The target was the nascent polypeptide-associated complex protein from Thermoplasma volcanium.

Target sequence: MIPGRMNSREMRRLMAQMGIKSTEMDDVKKVIFVGKEKDYVIENAQVTMIEAQGVKTFQVVGDFRETPKKQEGKKEETFPEDDIKLVMDQTGVAREKAIEALKAASGEPAQAILNLTQK

Starting binder sequence: SNPLYRGYFLPMQIPGTDLALGSYAYPKDGKKVQSKIIIYLLRREGDELIFVEVDDVKIKEKYKKLFKEQLKVFNKQVDEIENN

Folding the sequences together gives this model.
Amino acid sequence: MIPGRMNSREMRRLMAQMGIKSTEMDDVKKVIFVGKEKDYVIENAQVTMIEAQGVKTFQVVGDFRETPKKQEGKKEETFPEDDIKLVMDQTGVAREKAIEALKAASGEPAQAILNLTQK
Amino acid sequence: SNPLYRGYFLPMQIPGTDLALGSYAYPKDGKKVQSKIIIYLLRREGDELIFVEVDDVKIKEKYKKLFKEQLKVFNKQVDEIENN
Repeated sequence: MIPGRMNSREMRRLMAQMGIKSTEMDDVKKVIFVGKEKDYVIENAQVTMIEAQGVKTFQVVGDFRETPKKQEGKKEETFPEDDIKLVMDQTGVAREKAIEALKAASGEPAQAILNLTQK
Repeated sequence: SNPLYRGYFLPMQIPGTDLALGSYAYPKDGKKVQSKIIIYLLRREGDELIFVEVDDVKIKEKYKKLFKEQLKVFNKQVDEIENN
């Protein structure tokens, strides 16, 4: 018997046998993209997570709405740009390292600089 | 109502990290706007899934091979979505 088109239950079972897991993320209401110049909000998002061999891929479909960048340009985990630049200038570390050091120093740039240069 | 940008965002999380690689595409003014492959910091806050663009040269260089592979995956996924 040559199998015809598989139904969705049979397809999910076959995918699971090949180690491919597909999960609808119904608990996600919004997907937010924070870009360099614009933010996007995807409302009423349909999010599917597909996992194969430990790799998670997401399919997000929905209504993309562009939003202007907020004033100050700040996001969560932000520190003042002057503080980040000060840490980078005084220690020579990359921006990512300066931000990490500021996090560890509770946002205090002098302490972050000391931590990065202390032996 | 009347959504202006019905589109899709197809990121892949980099295993063992809070980073993701992906691209988005949507129609605008009769043309498809498609981003390059971008690296994002992936965060979850309650019912929000958040992708923050990372613009760091060392991170981009570290994952350069995955950039090329992810572009192929994205184009294939777009083709499947548009022809399905």

Every structure and binding effect described here was predicted by computation, not measured.

Applied to the starting binder, K58W was predicted to be binding-neutral. Neither the lysine nor the tryptophan at this loop position made a persistent contact with the target. Elsewhere, binder Y5 and G7 lost their backbone hydrogen bonds to target F64 and G62, while binder Y8 and I81 gained packing on target M1. These differences may have offset each other, and the starting binder remained the current lead.

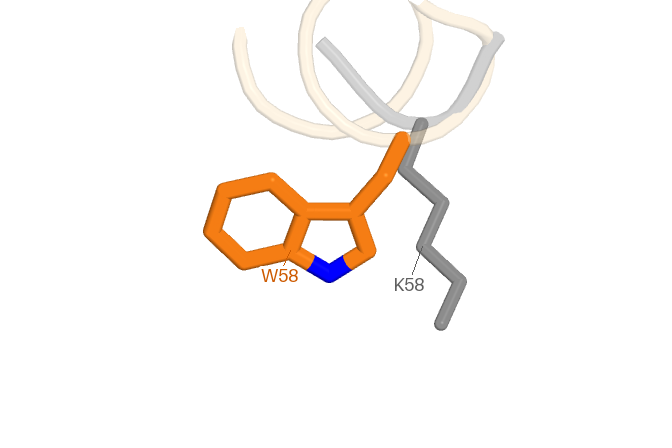
K58W, with the old binder laid onto the new pose, the old side chain gray and the new one orange; target residues, blue in other close-ups, are too distant to be drawn. In every panel, a dashed line is a polar contact in that particular model; only those that persist from model to model count as bonds in the text.

With G7M/R44T/E53Y, the binder was expected to bind less strongly. In its first strand, G7 had formed a backbone hydrogen bond with target G62, whereas M7 bonded to target V60 and lay against target I42 and F64 in a shifted pose. R44T, in the fourth strand, removed a salt bridge to target D27. E53Y, in the fifth, kept the backbone pairing with target V34 but lost a hydrogen bond to the backbone of target K36. Altered strand pairing and lost polar contacts were both possible causes, and the candidate was dropped.

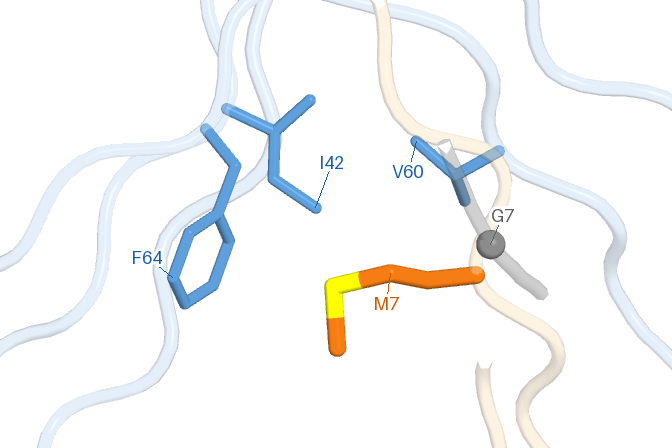
G7M with target I42, V60 and F64, the old binder laid onto the new pose.

The modelled interface after K68E was plausibly a little more stable, and this candidate became the current lead. Position 68 lay in the binder's helix and had no lasting contact with the target before or after the charge reversal. Binder L4, R6 and F9 gained packing on target F64, G62 and Y40, respectively, while binder F9 and Y24 lost other contacts. These indirect differences did not clearly explain the small gain.

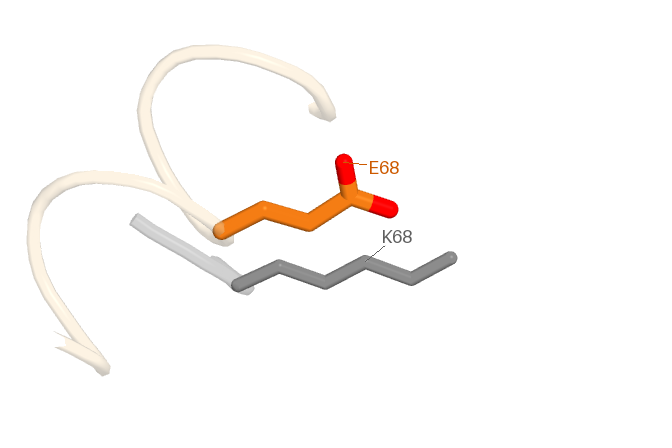
K68E, with no target residue near enough to be drawn.

Applied to the current lead, P11A was predicted to favor binding and was carried forward with K68E. The proline, in the first strand, had rested against target F33 and F58. Alanine gave up that packing but kept the backbone hydrogen bond to F58, and neighboring binder F9 and L10 gained contacts with target V60 and T57. Proline restricts the backbone and lacks an amide hydrogen, so its removal may have let the strand lie more comfortably along the target's.

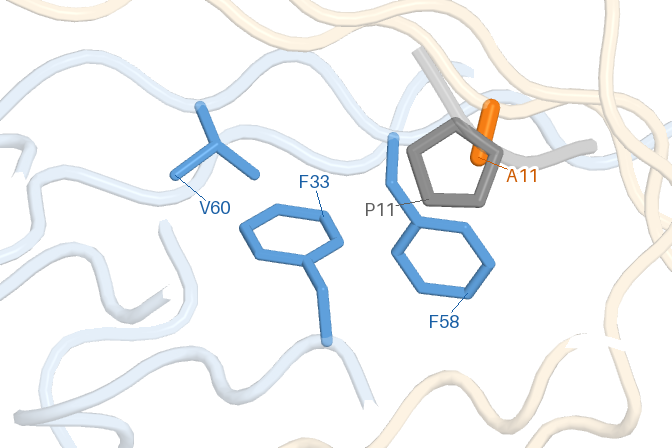
P11A with target F33, F58 and V60.

With P3Q/F9W/Q13D, the binder was expected to bind slightly more strongly, and all three changes entered the current lead. Loop residue 3 only grazed the target in either form. In the first strand, F9 had touched target F33 and V60, while the larger W9 reached target F33, Y40, I42 and F64 and kept the backbone bond to V60. Binder D13 retained its backbone bond to target K56 and also packed against that lysine, whose charge could suit an aspartate. This candidate alone could not show which change was responsible.

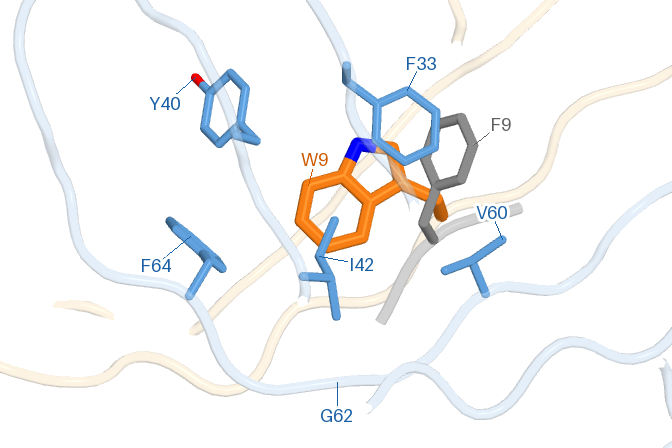
F9W with target F33, Y40, I42, V60, G62 and F64.

The modelled interface after G7A was plausibly less stable, so glycine was retained. Alanine preserved the backbone bond to target G62 and added packing on target F64, but binder W9 lost its contacts with target I42 and F64. Even a methyl group may have crowded this part of the strand pairing, a reading consistent with the earlier candidate containing G7M.

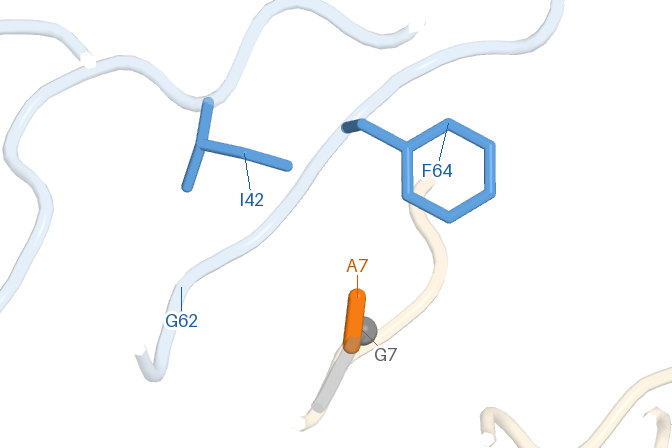
G7A with target I42, G62 and F64.

Introduced into the current lead, W9M was predicted to disfavor binding and was not kept. Methionine maintained the backbone bond to target V60 and touched target F33 and V60, but no longer reached Y40, I42 or F64. Binder Y5 and Y8 also lost packing. A flexible chain may have suited this largely aromatic patch of the target less well than a flat, rigid ring.

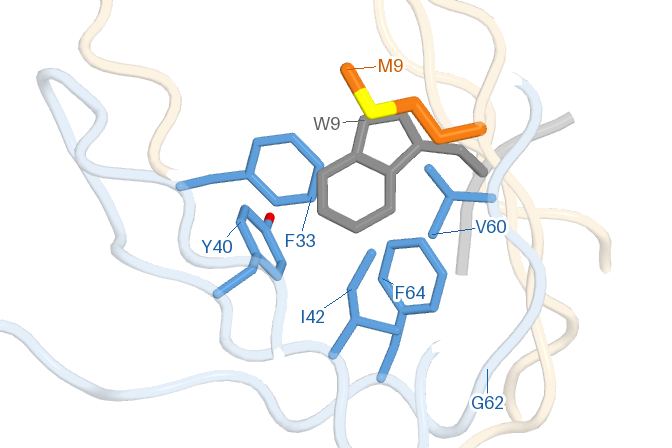
W9M with target F33, Y40, I42, V60, G62 and F64.

With L10W, the binder was expected to bind less strongly, and the current lead was unchanged. This first-strand leucine had rested on target T57, and tryptophan spread across target I50, T57 and Q59. Meanwhile, binder R6, P15 and L49 lost packing on target G62, V55 and F58, respectively. The bulkier residue may have gained its local contacts at the expense of the fit elsewhere.

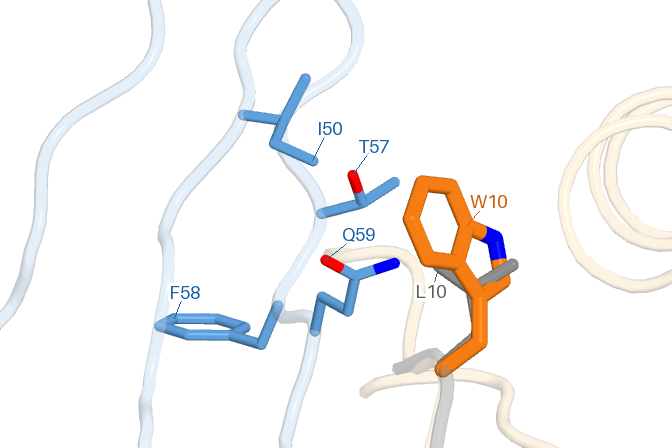
L10W with target I50, T57, F58 and Q59, the old binder laid onto the new pose.

The modelled interface after W9F was plausibly about as stable as before, and the current lead kept W9. Phenylalanine returned to target F33 and V60, and the pose shifted, with binder Y5 leaving target F64 and meeting target I2. This reversal suggested that tryptophan's wider reach was not essential to the earlier gain. Phenylalanine and methionine touched the same target residues yet fared differently, which pointed to the aromatic ring as the useful feature.

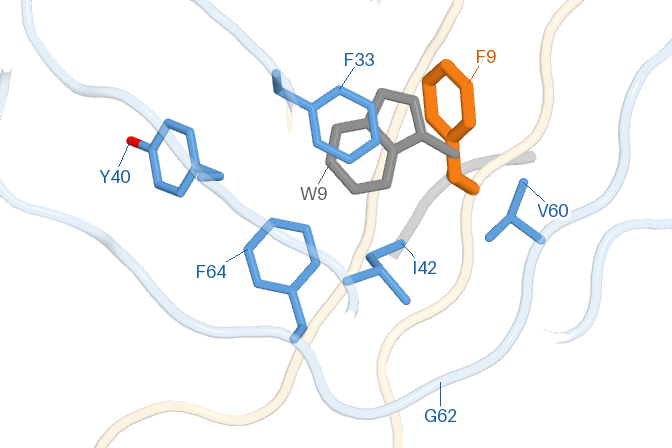
W9F with target F33, Y40, I42, V60, G62 and F64.

Applied to the current lead, L4S was predicted to disfavor binding and was discarded. Both residues contacted target R65 from the loop preceding the first strand. With serine, however, binder Y5 lost packing on target F64 and E66, and binder R6 on target G62. Leucine may have helped seat this end of the strand in a way that a small polar residue could not.

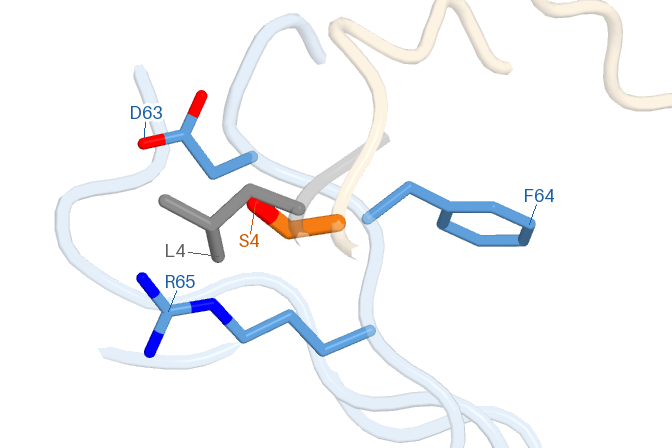
L4S with target D63, F64 and R65.

With Q70K, the binder was expected to bind far less strongly, so glutamine stayed. From the helix, Q70 had both packed against and hydrogen-bonded to target T57. Lysine only brushed target A52, V55 and T57, the pose moved, and binder Y5 lost its backbone bond to target F64. The change probably removed a well-matched polar contact while placing a charge beside an uncharged, partly hydrophobic surface.

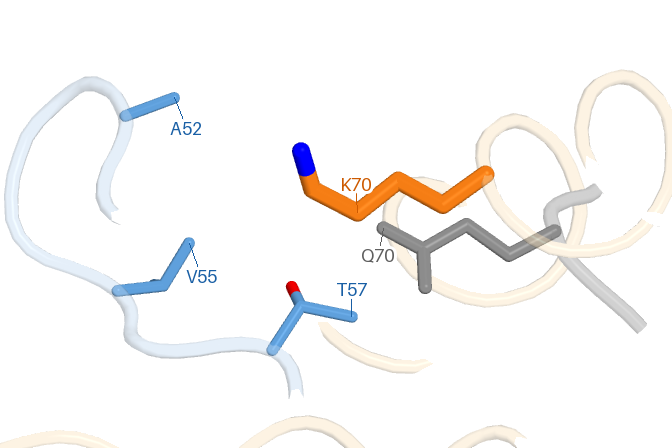
Q70K with target A52, V55 and T57.

The modelled interface after Y8M was plausibly less stable, and the change was not adopted. The first-strand tyrosine had lain against target V61, whereas methionine made only marginal contact with target V60 and V61. Binder helix residues Y63 and I81 also lost contact with target V55 and R5. The broad ring may have covered the valine better than a narrow, mobile chain could.

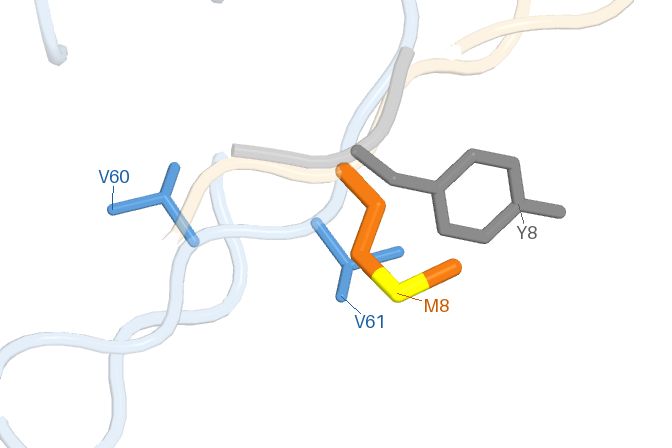
Y8M with target V60 and V61.

Applied together to the current lead, E53T/Y63A/E80Y was predicted to disfavor binding strongly and was rejected. Binder T53 kept the strand pairing with target V34, but its side chain bonded to the V34 backbone, and the glutamate's contacts with target K36 were lost. In the helix, Y63A removed packing on target V55, while E80Y brought a previously unengaged position against target I2 and M11. The pose also shifted. The losses at target K36 and V55 may have mattered, but the changes were not tested separately.

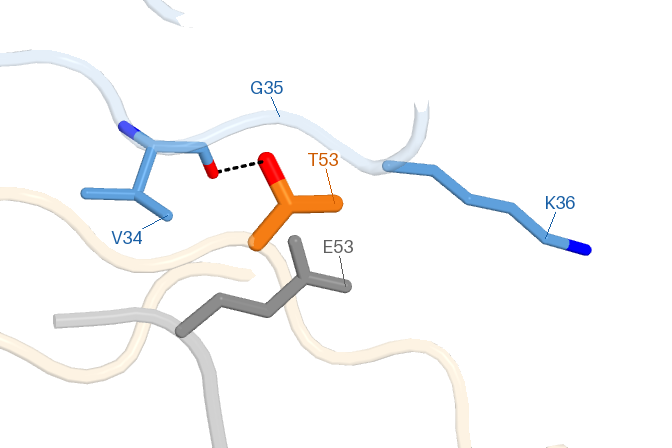
E53T with target V34, G35 and K36.

With L4D/L10W/E53Q, the binder was expected to bind much less strongly, and the current lead stood. Binder D4 still contacted target R65, and Q53 preserved the hydrogen bonds to target V34 and K36, though its packing moved to G35. Binder W10 touched target P3 instead of T57, and binder W9 lost target Y40 and I42. L10W and another polar replacement of L4 had each been unfavorable alone, making those positions reasonable suspects without clearing E53Q.

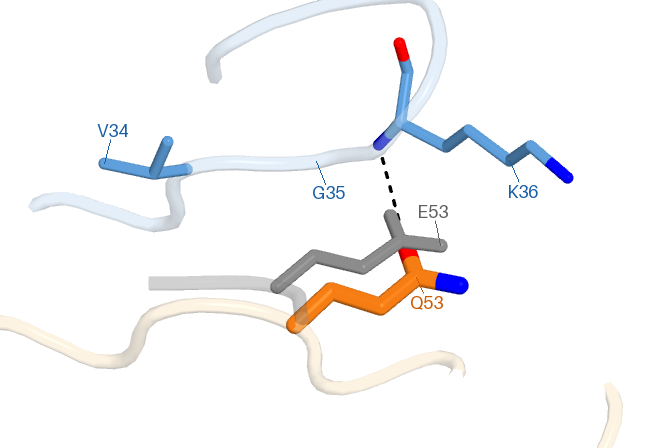
E53Q with target V34, G35 and K36, the old binder laid onto the new pose.

The modelled interface after G7Y/Y24G/Y26I was plausibly far less stable, and none of these changes was kept. In the binder's second strand, Y24 had packed against and hydrogen-bonded to target Y40, while Y26 had touched target F64 and bonded to target E66. Neither replacement held a lasting contact. Binder Y7 kept the backbone bond to target G62 and leaned on target F64, as alanine had. Loss of the second-strand tyrosines and crowding at position 7 could both have contributed.

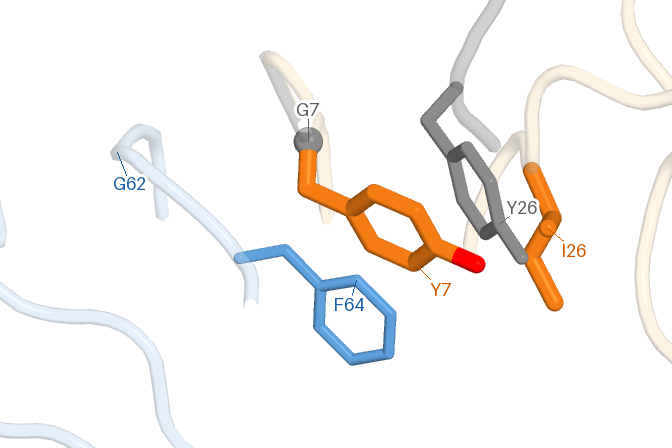
G7Y and Y26I with target G62 and F64, the old binder laid onto the new pose.

The best design overall carried P3Q/F9W/P11A/Q13D/K68E. It was predicted to bind far better than the starting binder, and its interface was modelled with confidence.

Final binder sequence: SNQLYRGYWLAMDIPGTDLALGSYAYPKDGKKVQSKIIIYLLRREGDELIFVEVDDVKIKEKYKKLFEEQLKVFNKQVDEIENN

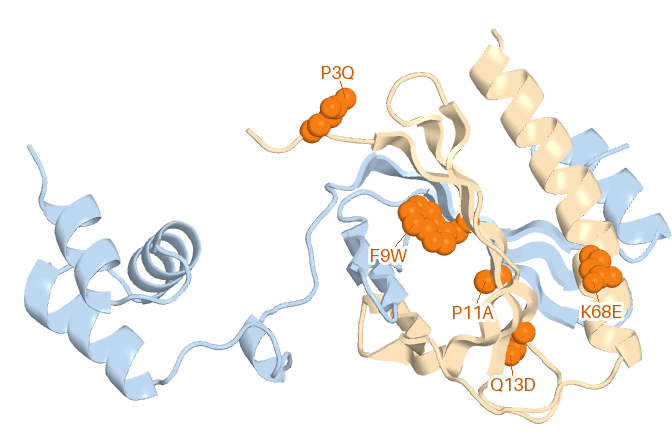
The whole final complex, with the target pale blue, the binder pale orange and the side chains that differ from the start as orange spheres.

Taken together, the predictions favored a binder that paired its backbone with two stretches of the target. Binder residues 5 to 13 ran along target K56 to F64, and binder residues 47 to 53 along target K29 to V34. In and beside the first strand, they favored leucine at 4 and 10, glycine at 7, tyrosine at 8, and alanine over proline at 11. Position 9 did best with an aromatic ring facing the patch around target F33, tryptophan and phenylalanine serving about equally.

The favored design also kept a neutral hydrogen-bonding glutamine at binder position 70, against target T57. Less direct evidence, from combined changes, supported binder Y24 and Y26 near target Y40, F64 and E66, binder Y63 on target V55, and binder R44 and E53 at target D27 and K36. The predictions disfavored added bulk at binder positions 7 and 10, methionine in place of the rings at 8 and 9, a small polar residue at 4 and, most sharply among the single changes, lysine at 70.